Tuning a nanobody against an ABC transporter ATPase

The target is a protein from Cytophagia annotated as an ABC transporter ATPase, possibly just one domain of it. The binder is a nanobody, and its site spans strands, helices and loops on the target. Every structure and outcome here comes from computer prediction, with nothing measured in an assay.

Target sequence: MIVPFDALPETARVWIYQSDRSLQPGESDIIKSRISGFLEKWTAHGNTLHAGVDIVHAHFIIIGLDESLSGASGCSIDSLFRDLSALGKELNVDFFNRELIAFFVNNKVKLIRRGDLKTFFTEVNAEVLTFNNLVSTKGALEQTWLQAAKFGWLKRYMPTVTV

Starting nanobody: QVQLVESGGGLVQAGGSLRLSCAASGAIYKLIAMTWFRQAPGKEREFVAAVELALGDTTYLPSVKGRFTISRDNAKNTVYLQMSSLKPEDTAVYYCGGSEGLGGTRASDIDYWGQGTQVTVSS

In silico complex, binder last:
């Protein structure tokens, strides 16, 4: 069952899928419509799942689930993955490329390959904003999704600061 | 969609203090910055103060620096403007703004506006 994403509680479980490129406005509409169609029929153990979708910064597909009513199963999550994979093939976009790290630079999402991170951090300071796509609740999405790169695993790619 | 609602305006004597609140609701995960602007009669909207939500960095209009403090309450998704040492020239409608980008110090940078709250400072 589709629920407006804005109506989900702060305790709602979330998944964030990052595009490997900027989505065009028409593509965002297609993706949102197709995922909404999947969410209308989404179930776990025969129970209807109450979920919503949003697309943010032309790069992030965010799925939210109100688990107070029914929780997702492993099979439910696998079916979501398959739906996104099929959609990605149709649009020639990869939602699962873990080698691409997103930064917020000049009011746009910039994707940097993991192998280019050391070079990138010679060009930007350690307070550059990045997206923590591992947040698991809508509350965490609202508070800690966007964070300074220096506060995590990316610190190892930064040059040693000398004053 | 983000909704912004201001409160806390009123009438105060010169030298007095007020605390304005701006409550954000809806798609607040899209917000990068929240900003206060003000508009006196017959004038353009003027930037007052901004806070960048991830790092907490603040920026102030020079004429209010040291008198006004912008802050936030993550638990309520609310931004505050503590105004002290108020002067008659601070009289204006105060607007909360929300931005999906960095900066937020120009009216053109603002993606979402509240309805405003009146602050009147009498001499």
């Amino acid at each position: 069952m589709i629920v407006p994403f804005d109506a989900l509680p702060e305790t709602a479980r979330v998944w964030i899928y990052q595009s490997d490129r900027s989505l065009q406005p028409g593509e965002s509409d297609i993706i949102k419509s197709r995922i909404s169609g999947f969410l209308e029929k989404w179930t776990a153990h025969g129970n209807t799942l109450h979920a919503g979708v949003d697309i943010v910064h032309a790069h992030f597909i965010i799925i939210g689930l109100d688990e107070s009513l029914s929780g997702a199963s492993g099979c439910s999550i696998d079916s979501l993955f398959r739906d996104l994979s099929a959609l990605g093939k149709e649009l020639n976009v990869d939602f699962f490329n873990r080698e691409l790290i997103a930064f917020f630079v000049n009011n746009k999402v910039k994707l940097i390959r993991r192998g280019d991170l050391k070079t990138f951090f010679t060009e930007v300071n350690a307070e550059v904003l990045t997206f923590n796509n591992l947040v698991s609740t809508k509350g965490a999405l609202e508070q800690t999704w966007l964070q300074a790169a220096k506060f995590g695993w990316l610190k190892r790619y930064m040059p040693t600061v000398t004053v | 969609q983000v909704q912004l609602v201001e409160s806390g305006g009123g009438l105060v004597q010169a030298g007095g203090s007020l605390r304005l609140s701006c409550a954000a609701s809806g798609a607040i995960y899209k917000l990068i910055a929240m900003t206060w602007f003000r508009q006196a009669p017959g004038k353009e909207r003027e930037f007052v103060a901004a806070v960048e939500l991830a790092l907490g960095d603040t920026t102030y209009l020079p004429s209010v620096k040291g008198r006004f403090t912008i802050s936030r309450d993550n638990a309520k998704n609310t931004v505050y403007l503590q105004m002290s040492s108020l002067k008659p020239e601070d009289t204006a409608v105060y607007y909360c703004g929300g931005s999906e980008g960095l900066g937020g110090t120009r009216a053109s940078d603002i993606d979402y506006w509240g309805q405003g709250t009146q602050v009147t400072v009498s001499s």

Residues are numbered sequentially along each chain, without an antibody numbering scheme. The site mixes hydrophobic residues, including Phe5, Val56, Phe104, Leu129, Leu141 and Leu146, with acidic ones such as Asp54, Glu127 and Glu142. Each trial makes one or more replacements in the baseline, meaning the best design so far.

Is Asp57Lys in the binder's CDR2 worth making?

Result: Probably, yes. A gain in binding is predicted. Asp57 sits close to the target's Glu127, putting like charges together. Lysine turns that pairing into a salt bridge, and either the new attraction or the relief of repulsion could explain the gain. Lys57 joins the baseline.

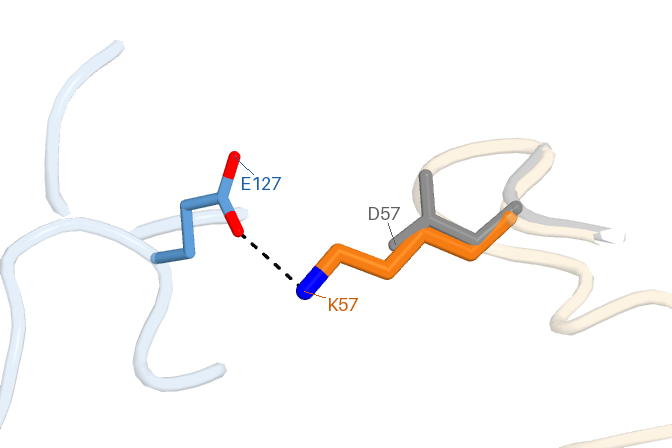
Asp57Lys beside the target's Glu127, with the old side chain in gray, the new one in orange and target residues in blue. These views use one predicted model apiece and draw its polar contacts as dashes; the description keeps to bonds found in a majority of the models.

Does Tyr29Trp, in CDR1, make this a better binder?

Result: No, it is predicted to be much worse. Tyr29 lies against the target's Phe5, Asp54, Val56, Leu141 and Glu142, and hydrogen-bonds to Asp54. Tryptophan keeps that bond but trades Val56 and Glu142 for Asp6 and Lys138, which suggests the larger ring cannot settle into the same place.

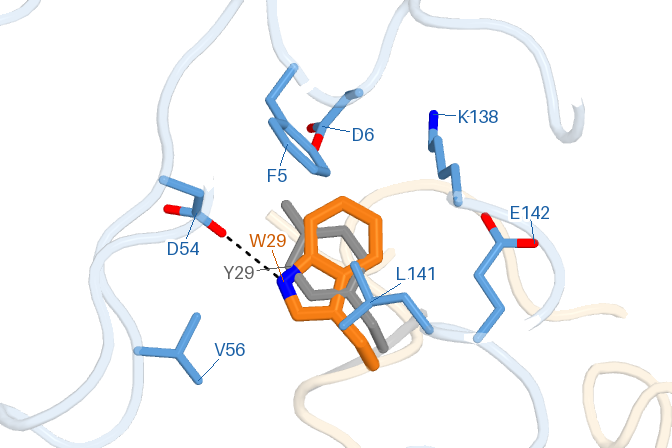
Tyr29Trp with the target's Phe5, Asp6, Asp54, Val56, Lys138, Leu141 and Glu142.

Are Lys30Leu, Leu55Ile and Gly101Leu together predicted to raise or lower binding?

Result: They are predicted to lower it sharply. In the baseline, Lys30 in CDR1 forms a salt bridge with the target's Asp54, Leu55 in CDR2 rests on Glu127, Leu129 and Ala148, and Gly101 in CDR3 only grazes Phe104 and Asn107. The variant cannot be placed reliably on the target. Leucine cannot make the salt bridge, a plausible cost, but the blame could lie with any of these replacements.

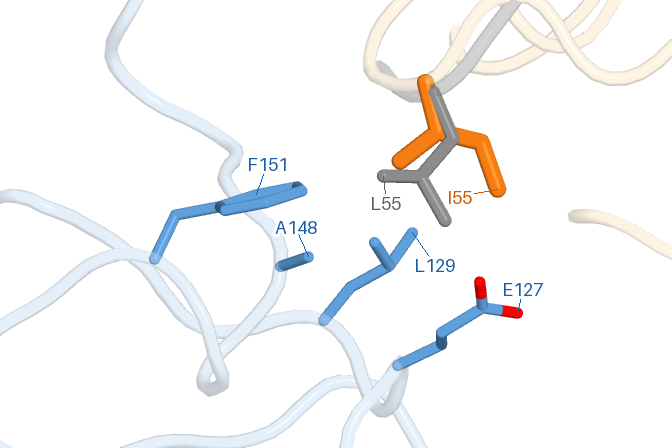
Leu55Ile, laid onto the baseline's pose, with the target's Glu127, Leu129, Ala148 and Phe151.

Is the combination of Tyr29Phe, Leu55Phe and Gly101Lys an upgrade or a downgrade?

Result: A large predicted downgrade. No dependable binding position emerges, so the new contacts are unknown. The variant removes the hydroxyl that Tyr29 offers the target's Asp54, puts a bulkier group at 55 and adds a charge at 101, and these effects cannot be separated.

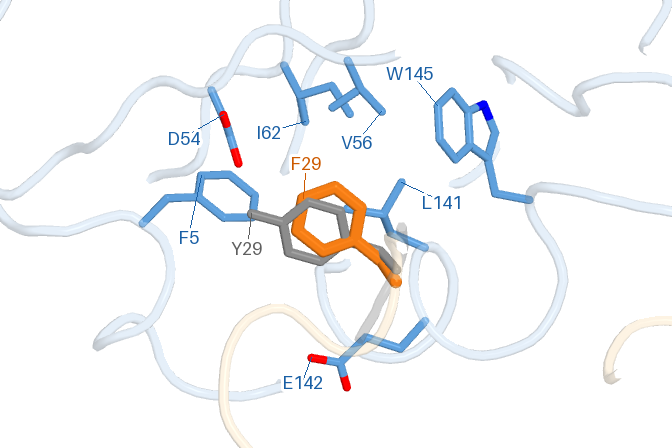
Tyr29Phe among target residues including Phe5, Asp54, Val56 and Trp145.

Is Gly104Val in the binder's CDR3 worth it?

Result: Probably, since binding is predicted to improve. Neither glycine nor valine makes lasting contact with the target, and the binder's Leu102 actually loses its contact with the target's Phe104. The contacts do not explain the gain, though valine may restrict a flexible loop. Val104 is carried forward.

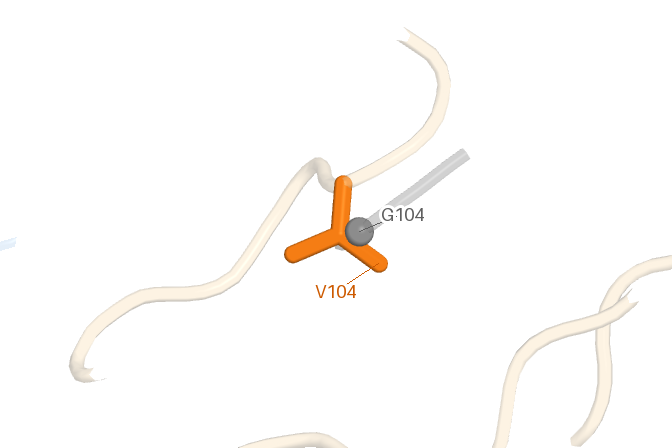
Gly104Val, with no target residue near enough to be drawn.

Do Ile28Met, Tyr29His and Gly101Phe improve the binder?

Result: No, predicted binding is far weaker. Met28 touches the target's Glu142 as isoleucine does, and Phe101 reaches Asn107. His29 keeps the hydrogen bond to Asp54 but loses Val56, Glu142 and a hydrogen bond to Asp6 that Tyr29 makes in this baseline. The binder's Leu55 and Lys57 also let go of Glu127. The smaller ring at 29 may fill its space poorly, though it is not tested alone.

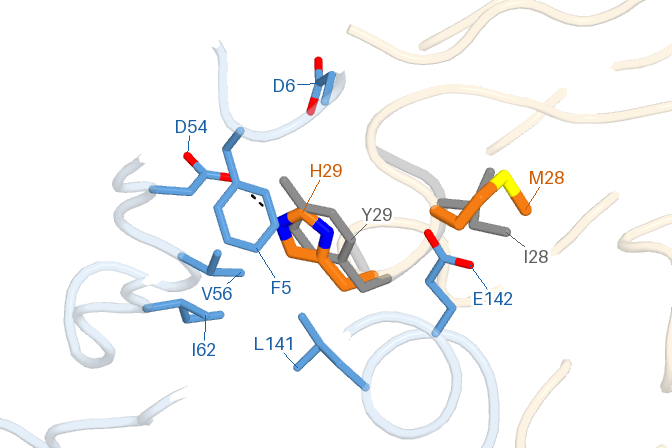
Tyr29His and Ile28Met near the target's Phe5, Asp6, Asp54, Val56, Leu141 and Glu142.

Should Ile28Lys, Gly101Asp and Val104Gly be expected to raise or lower binding?

Result: Lower it by a lot, according to the prediction. Lys28 adds a salt bridge to the existing contact with the target's Glu142, and Asp101 sits more closely against Phe104 and Asn107 than glycine does. These contacts look helpful and do not account for the drop. Undoing Val104 may contribute, as may the cost of pressing a charged aspartate against an aromatic ring.

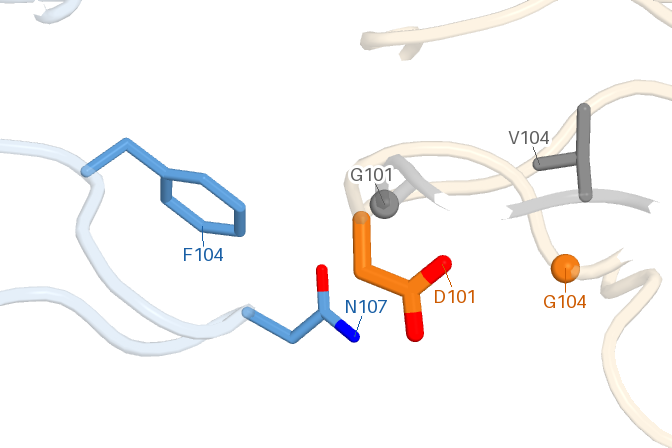
Gly101Asp and Val104Gly with the target's Phe104 and Asn107.

Is the variant with Ile28Arg, Tyr29Phe and Lys57Arg a step up or down?

Result: A step down in predicted binding. Arg28 swaps packing against the target's Glu142 for a salt bridge, and Arg57 preserves the bridge to Glu127. Phe29 gains Ile62 and Trp145 but cannot hydrogen-bond to Asp6 or Asp54, while the binder's Ala54 loses the target's Leu146. The missing hydroxyl is a reasonable suspect.

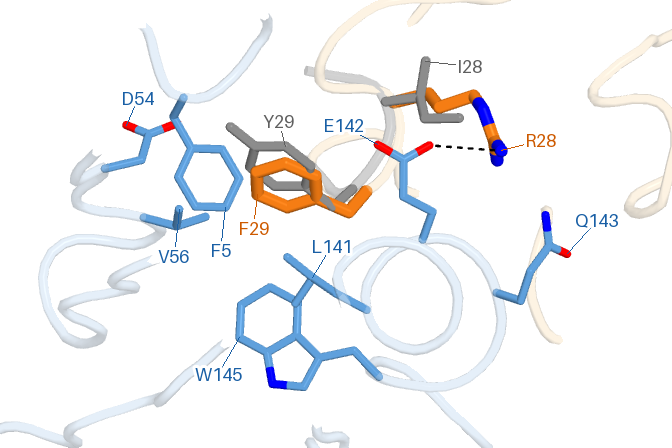
Tyr29Phe and Ile28Arg with target residues including Phe5, Asp54, Val56, Glu142 and Trp145.

Are Glu52Asp, Leu55His and Gly101Arg worth making?

Result: Not for binding, where little change is expected. Shortening Glu52 in CDR2 removes a faint contact with the target's Leu129. His55 keeps Leu129, gives up Ala148 and hydrogen-bonds to the backbone of Glu127, while Lys57 loses its salt bridge there. Arg101 meets Asn107, and the binder's Leu102 regains the target's Phe104. Gains and losses may cancel, and the baseline stays as it is.

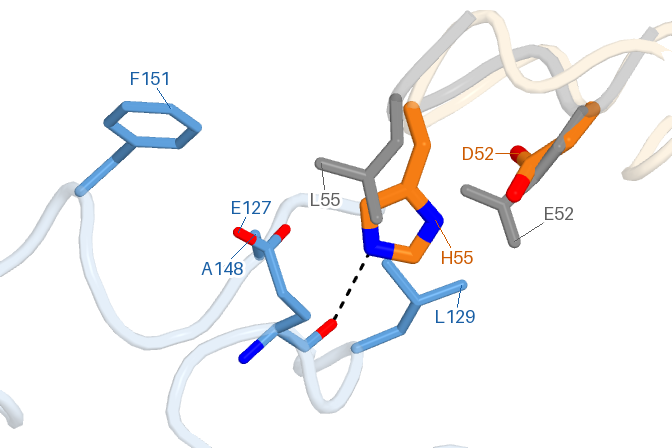
Leu55His and Glu52Asp with the target's Glu127, Leu129, Ala148 and Phe151.

Do Tyr29Lys, Leu55Thr and Gly101Ala make a better binder?

Result: No, a far worse one by prediction. The model finds no convincing way to seat it. Lysine removes the ring that lies against the target's Phe5 and Leu141, and threonine offers Leu129 less hydrophobic surface than leucine. Either could matter, and the small addition at 101 cannot be judged separately.

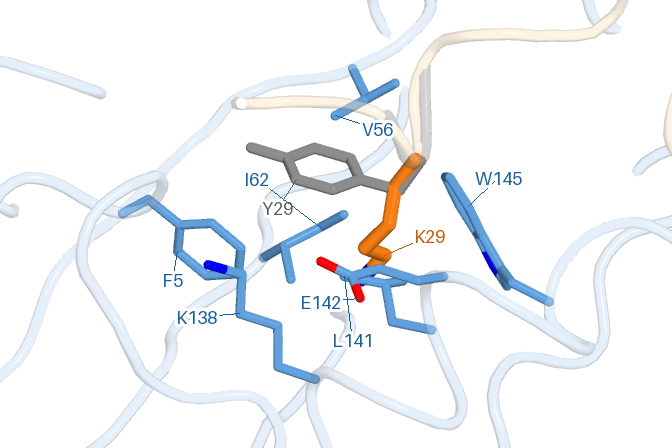
Tyr29Lys, laid onto the baseline's pose, near the target's Phe5, Val56, Leu141 and Glu142.

Would Tyr29Phe, Leu55Pro and Gly101Ile be expected to strengthen or weaken binding?

Result: They are expected to weaken it greatly. Phe29 again lacks the hydrogen bonds, and here it also loses the target's Val56. Pro55 keeps only a glancing contact with Leu129, and the binder's neighboring Ala54 and Lys57 lose their contacts, as if proline distorts CDR2. Ile101 reaches the target's Asn107 and the binder's Leu102 picks up Phe104 and Leu129, apparently too little to compensate.

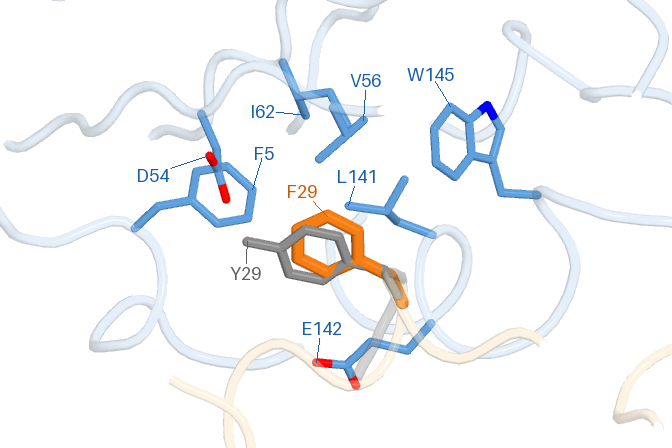
Tyr29Phe with the target's Phe5, Asp54, Val56, Ile62, Leu141, Glu142 and Trp145.

Do Ala27Val, Tyr29Asn and Glu52Tyr amount to an upgrade or a downgrade?

Result: A steep predicted downgrade, with no trustworthy pose to inspect. In the baseline, Ala27 and Glu52 only brush the target's Asp6 and Leu129, respectively. Larger residues might crowd those spots, while Asn29 is probably too small to cover the surface that tyrosine does.

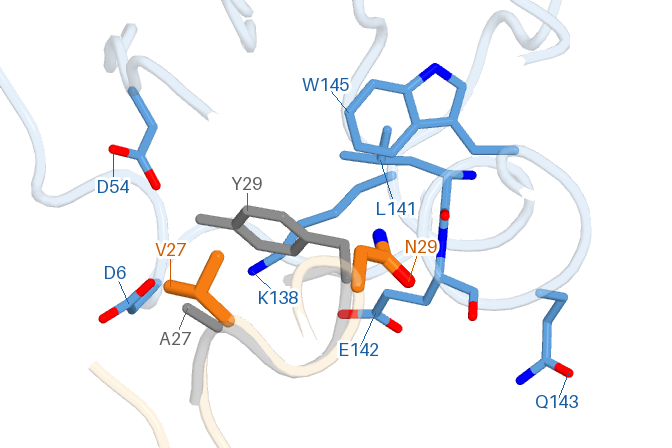
Tyr29Asn and Ala27Val, laid onto the baseline's pose, near the target's Asp6, Asp54, Leu141 and Glu142.

Is Tyr29Phe worth making by itself?

Result: Probably not, as binding is predicted to fall a long way. Phenylalanine keeps the contacts with the target's Phe5, Val56, Leu141 and Glu142, and adds Ile62 and Trp145. However, the hydrogen bonds to Asp6 and Asp54 disappear, and the binder's Ala54 slips off the target's Leu146. With only a hydroxyl removed, this is good evidence that extra hydrophobic contact cannot stand in for that group.

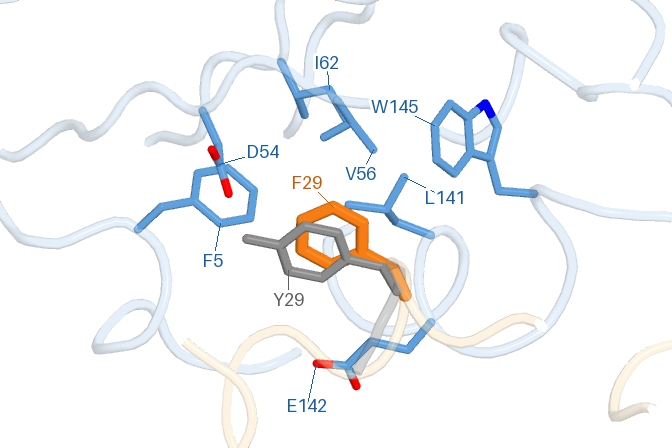
Tyr29Phe alone, with target residues including Phe5, Asp54, Ile62 and Trp145.

Does Tyr29Asp make the binder any better?

Result: No, it is expected to bind much worse. The prediction cannot settle on a bound arrangement. Aspartate removes the ring and would bring a negative charge near the target's Asp54 and Glu142, so lost packing and repulsion probably both contribute.

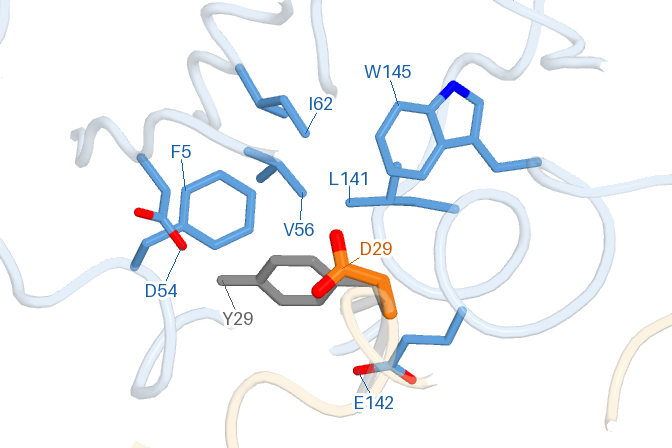
Tyr29Asp, laid onto the baseline's pose, near the target's Phe5, Asp54, Val56 and Glu142.

Are Lys30Arg, Gly101Ile and Arg106Lys predicted to raise or lower binding?

Result: They are predicted to raise it. Arg30 keeps lysine's salt bridge with the target's Asp54 and its contact with Val56, and its broader charged tip adds a hydrogen bond to the backbone of Ile55. Ile101 rests against Asn107, which glycine only skims, and the binder's Leu102 recovers the target's Phe104. Position 106 in CDR3 makes no lasting contact either way. The credit cannot be divided, and all three replacements are kept.

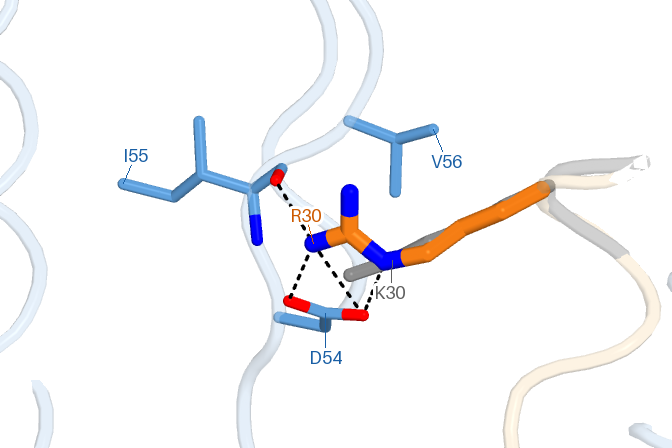
Lys30Arg with the target's Asp54, Ile55 and Val56.

The best design overall carries Lys30Arg, Asp57Lys, Gly101Ile, Gly104Val and Arg106Lys. It is predicted to bind far better than the starting nanobody, and its interface is modelled with confidence.

Final nanobody: QVQLVESGGGLVQAGGSLRLSCAASGAIYRLIAMTWFRQAPGKEREFVAAVELALGKTTYLPSVKGRFTISRDNAKNTVYLQMSSLKPEDTAVYYCGGSEILGVTKASDIDYWGQGTQVTVSS

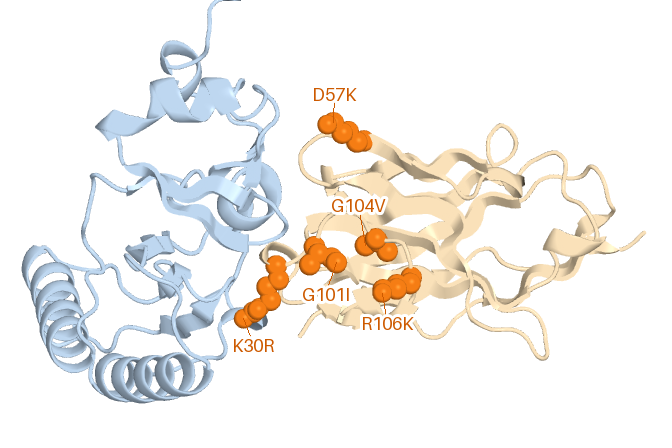
The final complex, with the target in pale blue, the binder in pale orange and the side chains that differ from the start as orange spheres.

So what does this target want? The predictions most clearly favor tyrosine at binder position 29, with its ring against the target's Phe5, Val56 and Leu141 and its hydroxyl bonded to Asp54. Beside it, they favor a positive residue at 30 to pair with Asp54, arginine in the best design. Lysine beats aspartate at 57, although its salt bridge with Glu127 is absent from the final model, so avoiding a negative charge there may be what counts.

The best design also keeps the binder's Ile32, Ala54, Leu55 and Leu102 against the hydrophobic patch formed by the target's Phe104, Leu129, Leu146 and Ala148. The binder's Ile28 rests on Glu142, and its framework residues Asn74 and Asn77 hydrogen-bond to Gln143. In CDR3, the predictions favor valine over glycine at 104 and accommodate isoleucine at 101, next to the target's Asn107.

Above all, the predictions argue against replacing Tyr29, since every variant that does so fares worse. More tentatively, because these changes come only in combinations, they discourage removing the charge at 30, putting proline at 55, or counting on a new salt bridge from position 28 to improve predicted binding.